# Side-chain replacements in a minibinder against a Streptomyces transposase

A site built from helices offers little free backbone for hydrogen bonding, so a binder must rely largely on side chains that fit its nonpolar surface and accommodate its charges. The target here is a transposase from an unclassified Streptomyces, possibly a single domain of it, and the binder has 93 residues. All structures, and the effect of every replacement, come from prediction rather than experiment.

Target: MVVDTSFFRSETSQKLRAEGHQKGREEGLAQGLAKGLLLVIASRGITLDDELRTRVAECEEADQLGKWLERTATATTAEEIFAQDPEDN

Starting binder: NKKKKKKLKKKIKRLASLIKVLVFKDNEDEEEEEEFEEELEEVLEEEFENEEEMKKKILRLFRRALRRRRRVLSRDFRREMMRIFIRILRRNN

The two are predicted to dock like this:
């Protein structure tokens, strides 16, 4: 007897797969940017204290990680990378 | 213009160091990294009519480098990196 697998490929299963795929892409992007940022900082010899290192590793906001990574193009210190926007000061 | 061109080349070299870390650090094929560096130097020595042509050629080089690692670097990551490179090159400082 052949088990009919079409039942397991119902519309509900397709919806769950699509939602999981989108969430995985967003989480994967943030994880990739965080990993890349830490690699770049280390390769340039910039020292991070434990607080900053944890802050990057745990960040789930791709926009924030992208801004920090963008700053690495010109920054030479951790303070320059992680500084608050000038308008706050 | 000579000062502005020098500043752009410095920025491009800094971006190339990002590419080397993000694209080539895990890559055991040193020949690919050498090819990237040779192409980069050719662009830096080339005479361009304006900075926009230089930026376009540099961005094509960076996009190509990211695409060679598409089995490791997701499309979303590569696309976001290109957006970051464009923003950096667009800045005046």
């Amino acid at each position: 007897m052949v088990v009919d697998t079409s039942f397991f490929r119902s519309e509900t299963s397709q919806k769950l797969r699509a939602e999981g795929h989108q969430k995985g892409r967003e989480e994967g992007l943030a994880q990739g940017l965080a990993k890349g940022l830490l690699l770049v900082i280390a390769s340039r010899g910039i020292t991070l204290d434990d607080e900053l290192r944890t802050r990057v590793a745990e960040c789930e906001e791709a926009d924030q990680l992208g801004k920090w990574l963008e700053r690495t193009a010109t920054a030479t210190t951790a303070e320059e990378i992680f500084a608050q926007d000038p308008e706050d000061n | 213009n000579k000062k502005k061109k020098k500043k752009l080349k410095k920025k491009i070299k800094r971006l190339a160091s990002l590419i080397k870390v993000l694209v080539f650090k895990d890559n055991e094929d040193e020949e690919e990294e050498e090819e990237f560096e040779e192409e980069l130097e050719e662009v830096l020595e080339e005479e361009f009519e304006n900075e926009e042509e230089m930026k376009k050629k540099i961005l094509r080089l960076f996009r190509r480098a990211l695409r060679r690692r598409r089995r490791v670097l997701s499309r979303d990551f590569r696309r976001e990196m290109m957006r970051i490179f464009i923003r950096i090159l667009r800045r005046n400082n």

Each trial alters the binder and is compared with the incumbent, the best design up to that point.

## 1. D76N, E80Q and M81S

In binder helix 4, Asp76 forms a salt bridge with target Arg25, Glu80 lies against Leu29 and Leu33, and Met81 meets Leu69. Replacing all three is predicted to destabilize the complex greatly. No reliable binding arrangement emerges. Lost charge pairing and nonpolar surface may both contribute.

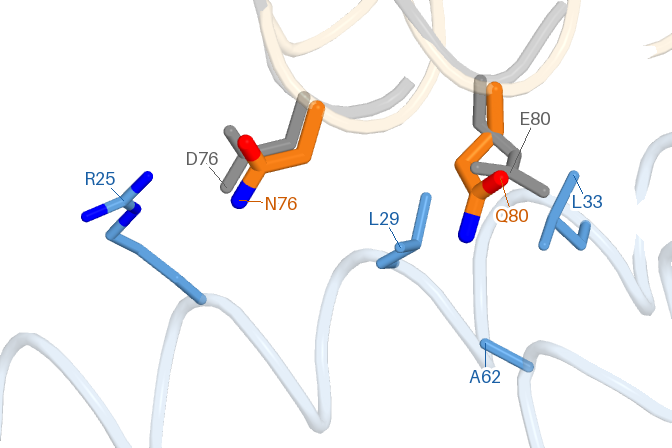
E80Q and D76N, overlaid on the earlier pose near target Arg25, Leu29 and Leu33, with old side chains gray, new ones orange and target residues blue. Each close-up shows one of several predicted models, with close polar atoms joined by dashes; a bond that most other predictions lack is treated as absent in the text.

## 2. F77Q and R79H

Phe77 in helix 4 covers target Leu29, Gly32 and Leu33, while Arg79 has no lasting contact. The result is a large predicted loss. Gln77 keeps Leu29 and hydrogen-bonds to the target's Gly28 backbone, and His79 stays unengaged. A polar amide probably substitutes poorly for a ring over this nonpolar patch.

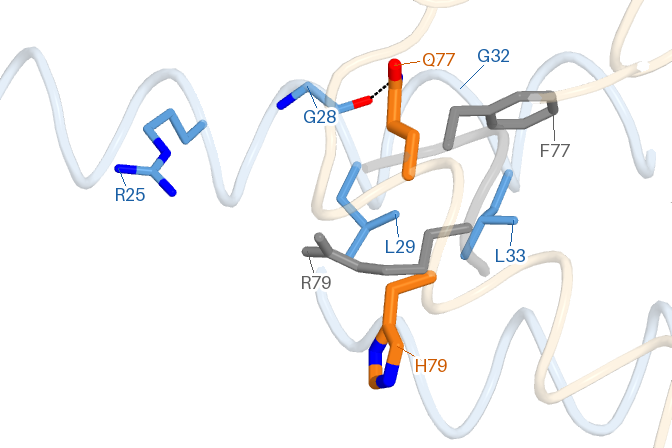
F77Q and R79H, with target Gly28, Leu29, Gly32 and Leu33.

## 3. L22E, E80P and R91E

Leu22 in helix 1 rests on target Gly36 and Val40, Glu80 meets Leu29 and Leu33, and loop residue Arg91 grazes Glu70, Ala73 and Thr74. Predicted affinity is far lower, and the binder's placement becomes uncertain. Burying a carboxylate, putting proline in a helix and bringing two acids together are all plausible causes.

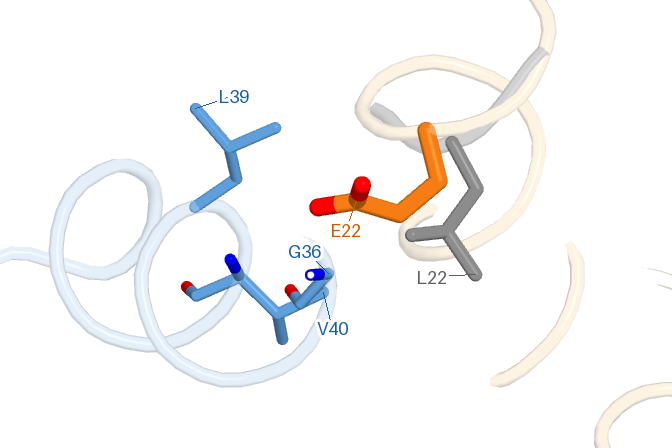
L22E, overlaid on the earlier pose beside target Gly36, Leu39 and Val40.

## 4. A65I

Ala65 in helix 3 does not engage the target. The predicted effect is neutral, and the incumbent stays. Ile65 also lies outside the interface, although binder Lys25 now approaches the like charge of target Lys35.

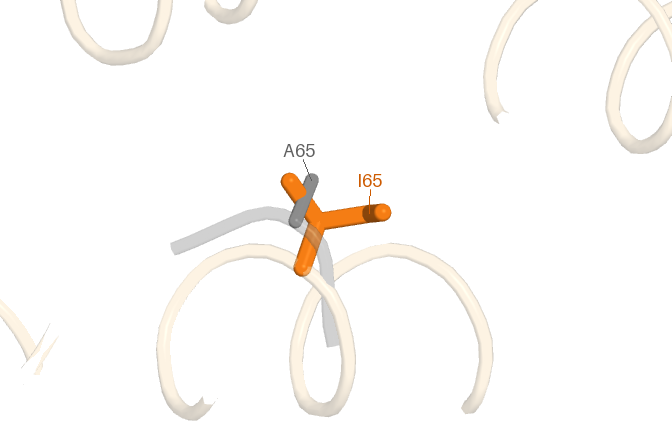
A65I, with no target residue near enough to draw.

## 5. L15V, K25Q and R67H

Leu15 in helix 1 brushes target Ala73, loop residue Lys25 leans on Leu39, and Arg67 in helix 3 has no persistent partner. Together the replacements are predicted to strengthen binding, and all are carried forward. Gln25 touches Leu39 lightly, while Val15 and His67 make no regular contact. Removing a positive charge near target Lys35 may help, but that replacement is not tested alone.

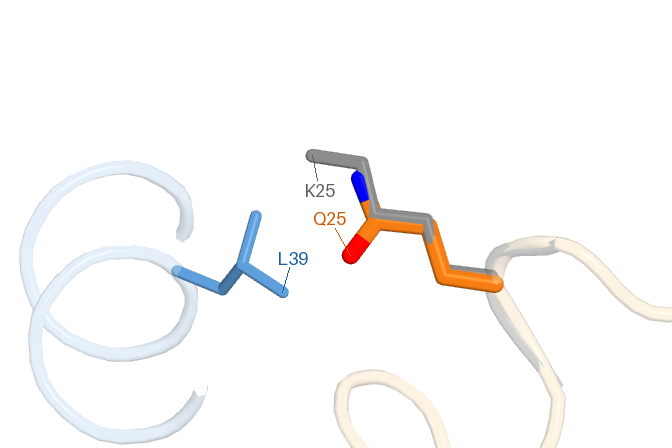
K25Q beside target Leu39.

## 6. R14Q, L18A and R91I

In helix 1, Arg14 lies against target Ala73 and Thr74, and Leu18 against Val40. Binder Arg91 now forms a salt bridge with Glu70. The predicted effect is strongly negative, with no dependable pose. Alanine may leave a gap over Val40, and isoleucine cannot pair with Glu70.

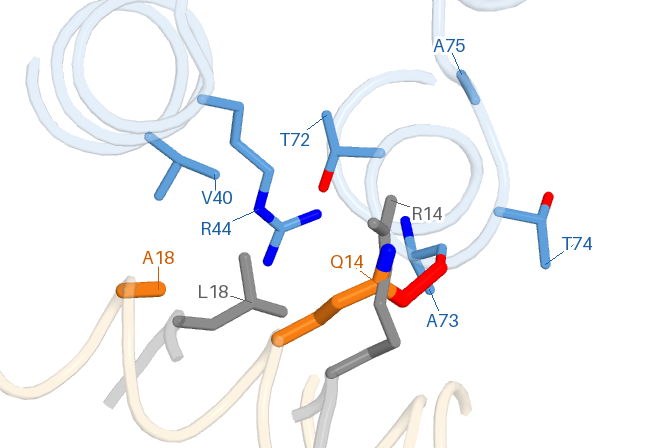
R14Q and L18A near target Val40, Arg44, Ala73 and Thr74.

## 7. D76Y

In the incumbent, Asp76 only skims target Arg25 and Leu29. Tyrosine here is predicted to weaken binding. Its ring lies against Arg25, and binder Glu80 gains contact with Leu29. The added contact apparently does not compensate for losing a negative charge near the arginine.

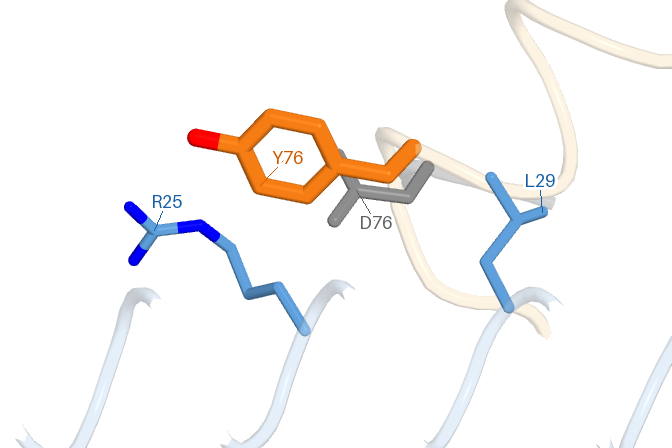
D76Y with target Arg25 and Leu29.

## 8. R91E

Arg91 is paired with target Glu70. Reversing its charge gives a predicted loss. Glu91 sits close to Glu70, so repulsion probably takes the place of attraction.

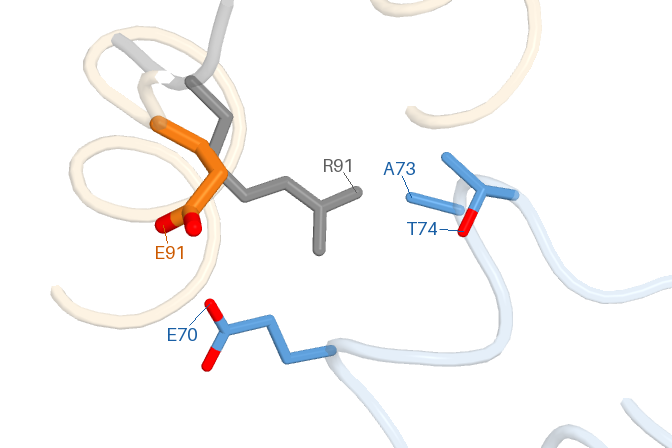
R91E with target Glu70, Ala73 and Thr74.

## 9. S17D, V21L and D76F

In helix 1, Ser17 hydrogen-bonds to target Arg44, and Val21 contacts Leu39, Val40 and Ser43. Asp76 lies at the edge of Arg25 and Leu29. This combination is predicted to destabilize the complex severely. The binder shifts: Asp17 scarcely reaches Arg44, Leu21 loses Leu39, and Phe76 rests against Arg25. The ring at 76 may cost what tyrosine did, and the longer Leu21 may fit less well.

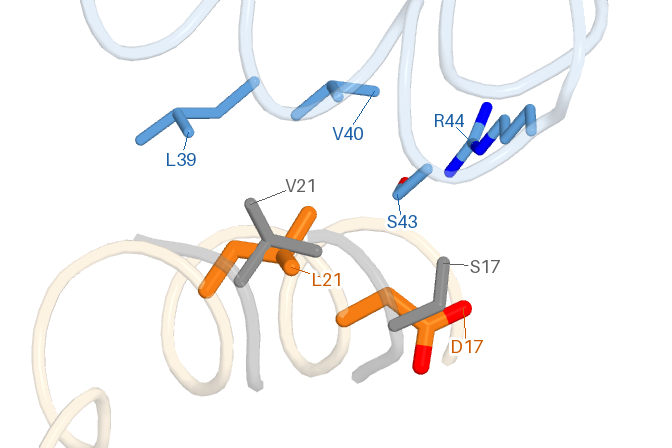
V21L and S17D with target Leu39, Val40, Ser43 and Arg44.

## 10. S17V and V21T

Ser17 holds its hydrogen bond to target Arg44, and Val21 meets Leu39, Val40 and Ser43. Predicted affinity is essentially unchanged, so the incumbent remains. Val17 loses contact, while Thr21, shaped much like valine, keeps Leu39 and Val40. The serine's bond appears dispensable, unless the two effects cancel.

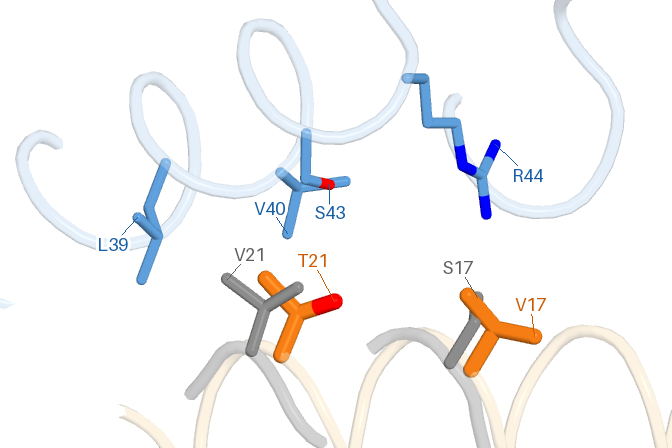
V21T and S17V with target Leu39, Val40, Ser43 and Arg44.

## 11. S17K and I84F

Ser17 bonds to target Arg44, and Ile84 in helix 4 fits against Gly66, Leu69 and Glu70. A large predicted loss follows, and no pose can be trusted. Lysine may repel Arg44, and phenylalanine may be too bulky for the close approach to Gly66.

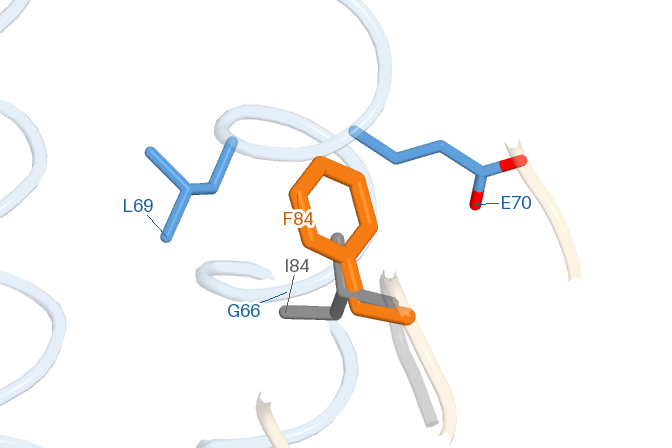
I84F, overlaid on the earlier pose beside target Gly66, Leu69 and Glu70.

## 12. Q25L

Binder Gln25 makes glancing contact with target Leu39. Leucine is predicted to weaken binding sharply. It sits more fully against Leu39, while the salt bridge from binder Arg91 to Glu70 disappears. These contacts do not readily explain so large an effect.

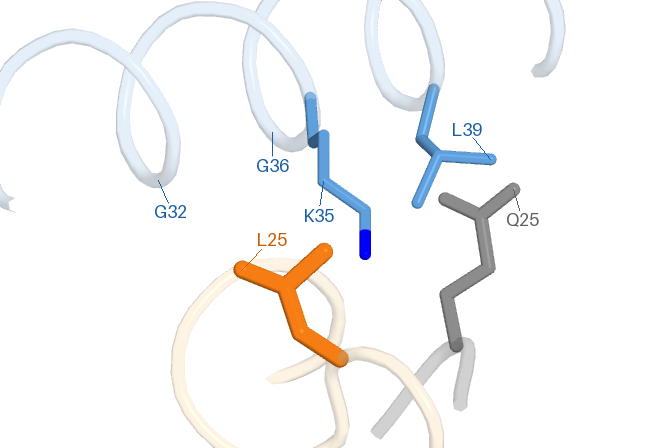
Q25L, with the old binder overlaid on the new pose, near target Lys35, Gly36 and Leu39.

## 13. R14N and L18M

Arg14 contacts target Ala73 and Thr74, and Leu18 contacts Val40. The pair is predicted to stabilize the complex and joins the incumbent. Asn14 lies against Ala73, hydrogen-bonds to its backbone and makes a backbone hydrogen bond with Arg44. Met18 keeps Val40, while binder Met81 loses Leu69. The short amide may bridge the two target helices well, though its contribution cannot be separated from methionine's.

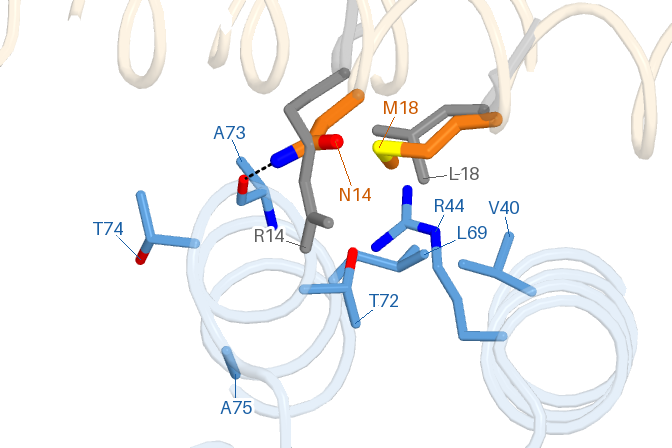
R14N and L18M with target Val40, Arg44, Leu69 and Ala73.

## 14. N14Y, M18L and I88R

Asn14 links target Arg44 and Ala73, Met18 covers Val40, and Ile88 in helix 4 sits against Glu70 and Ala73. Predicted affinity is much lower, and the binder has no well-defined position. Earlier incumbents accommodated Leu18, so crowding by Tyr14 or burial of charged Arg88 is the likelier cause.

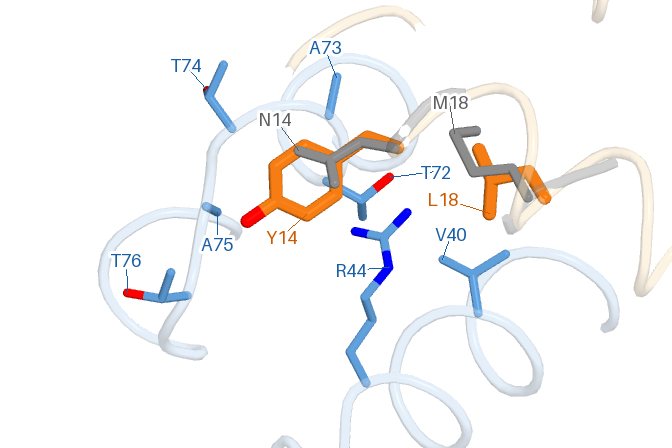
N14Y and M18L, overlaid on the earlier pose near target Val40, Arg44 and Ala73.

## 15. F77L and I84M

Phe77 lies over target Gly32 and Leu33, and Ile84 over Gly66, Leu69 and Glu70. The predicted effect is negative. Leu77 retains both partners and adds Leu29, but Met84 loses Gly66, and binder Asn14 no longer lies against Ala73. Both new residues are hydrophobic, which suggests that shape also matters.

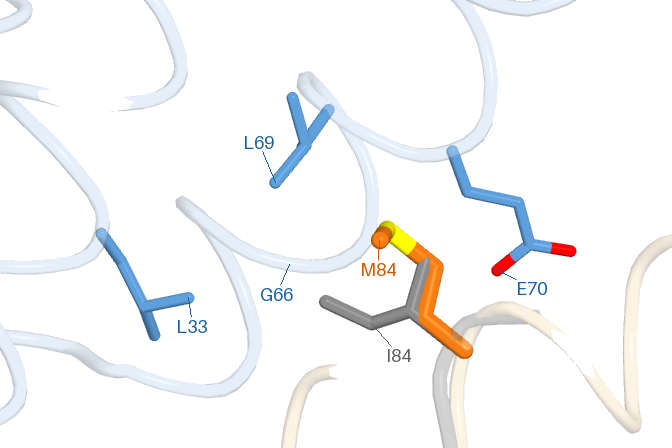
I84M with target Leu33, Gly66, Leu69 and Glu70.

## 16. I19F

Ile19 in helix 1 makes no sustained contact with the target. Phenylalanine brings a predicted gain and is kept. It too stays off the target, yet binder Asn14 adds a hydrogen bond to Arg44, Leu22 reaches Leu69, and Gln25 settles against Leu39. Meanwhile Asn14 loses nonpolar contact with Ala73, Ile84 leaves Glu70, and the Arg91 salt bridge opens. The ring may act indirectly, by adjusting the binder's internal packing.

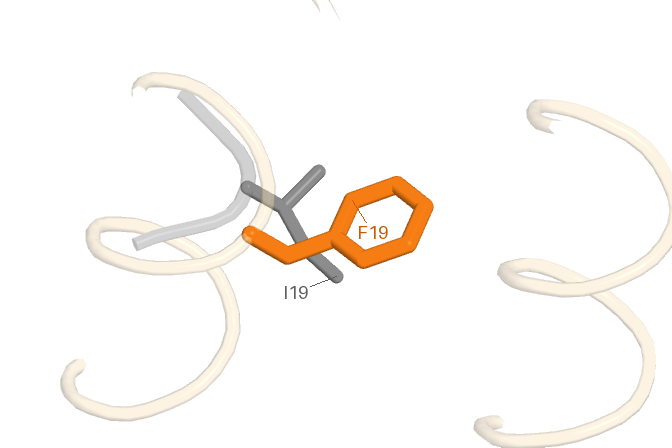
I19F, with no target residue within drawing range.

## The final design and what the target favors

The best design comes from trial 16 and carries R14N, L15V, L18M, I19F, K25Q and R67H. Its predicted affinity is far higher than that of the starting binder, and its interface is modelled with confidence.

Final binder: NKKKKKKLKKKIKNVASMFKVLVFQDNEDEEEEEEFEEELEEVLEEEFENEEEMKKKILRLFRRALHRRRRVLSRDFRREMMRIFIRILRRNN

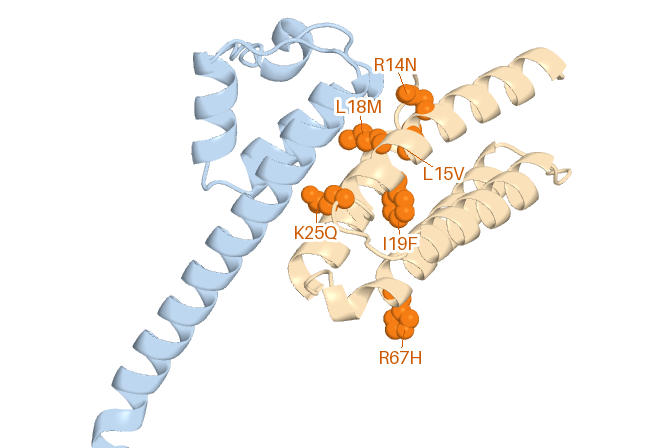
The final complex, with the target pale blue, the binder pale orange and side chains that differ from the start as orange spheres.

The predictions favor a closely fitted nonpolar center supplied by binder helices 1 and 4. Met18, Val21 and Leu22 together cover target Gly36, Leu39, Val40 and Leu69. Phe77 covers Leu29, Gly32 and Leu33, while Ile84 and Ile88 span Gly66 to Ala73. An aromatic ring at 77 and branched aliphatic residues at 84 and 88 appear preferable, and threonine seems tolerated at 21. These preferences rest on combined replacements.

Around that center, the predictions favor polar partners. Binder Asn14 bonds to target Arg44 and Ala73, Asp76 pairs with Arg25, and Arg87 pairs with Glu70. Single replacements support aspartate over tyrosine at 76, arginine over glutamate at 91, glutamine over leucine at 25, and phenylalanine over isoleucine at 19, behind the interface.

The predictions argue against an acid facing target Glu70 and, less directly, against polar, charged or poorly sized side chains in the nonpolar center. They also caution against adding hydrophobic groups at the rim simply to gain contact, since doing so at binder positions 25 and 76 lowers predicted affinity.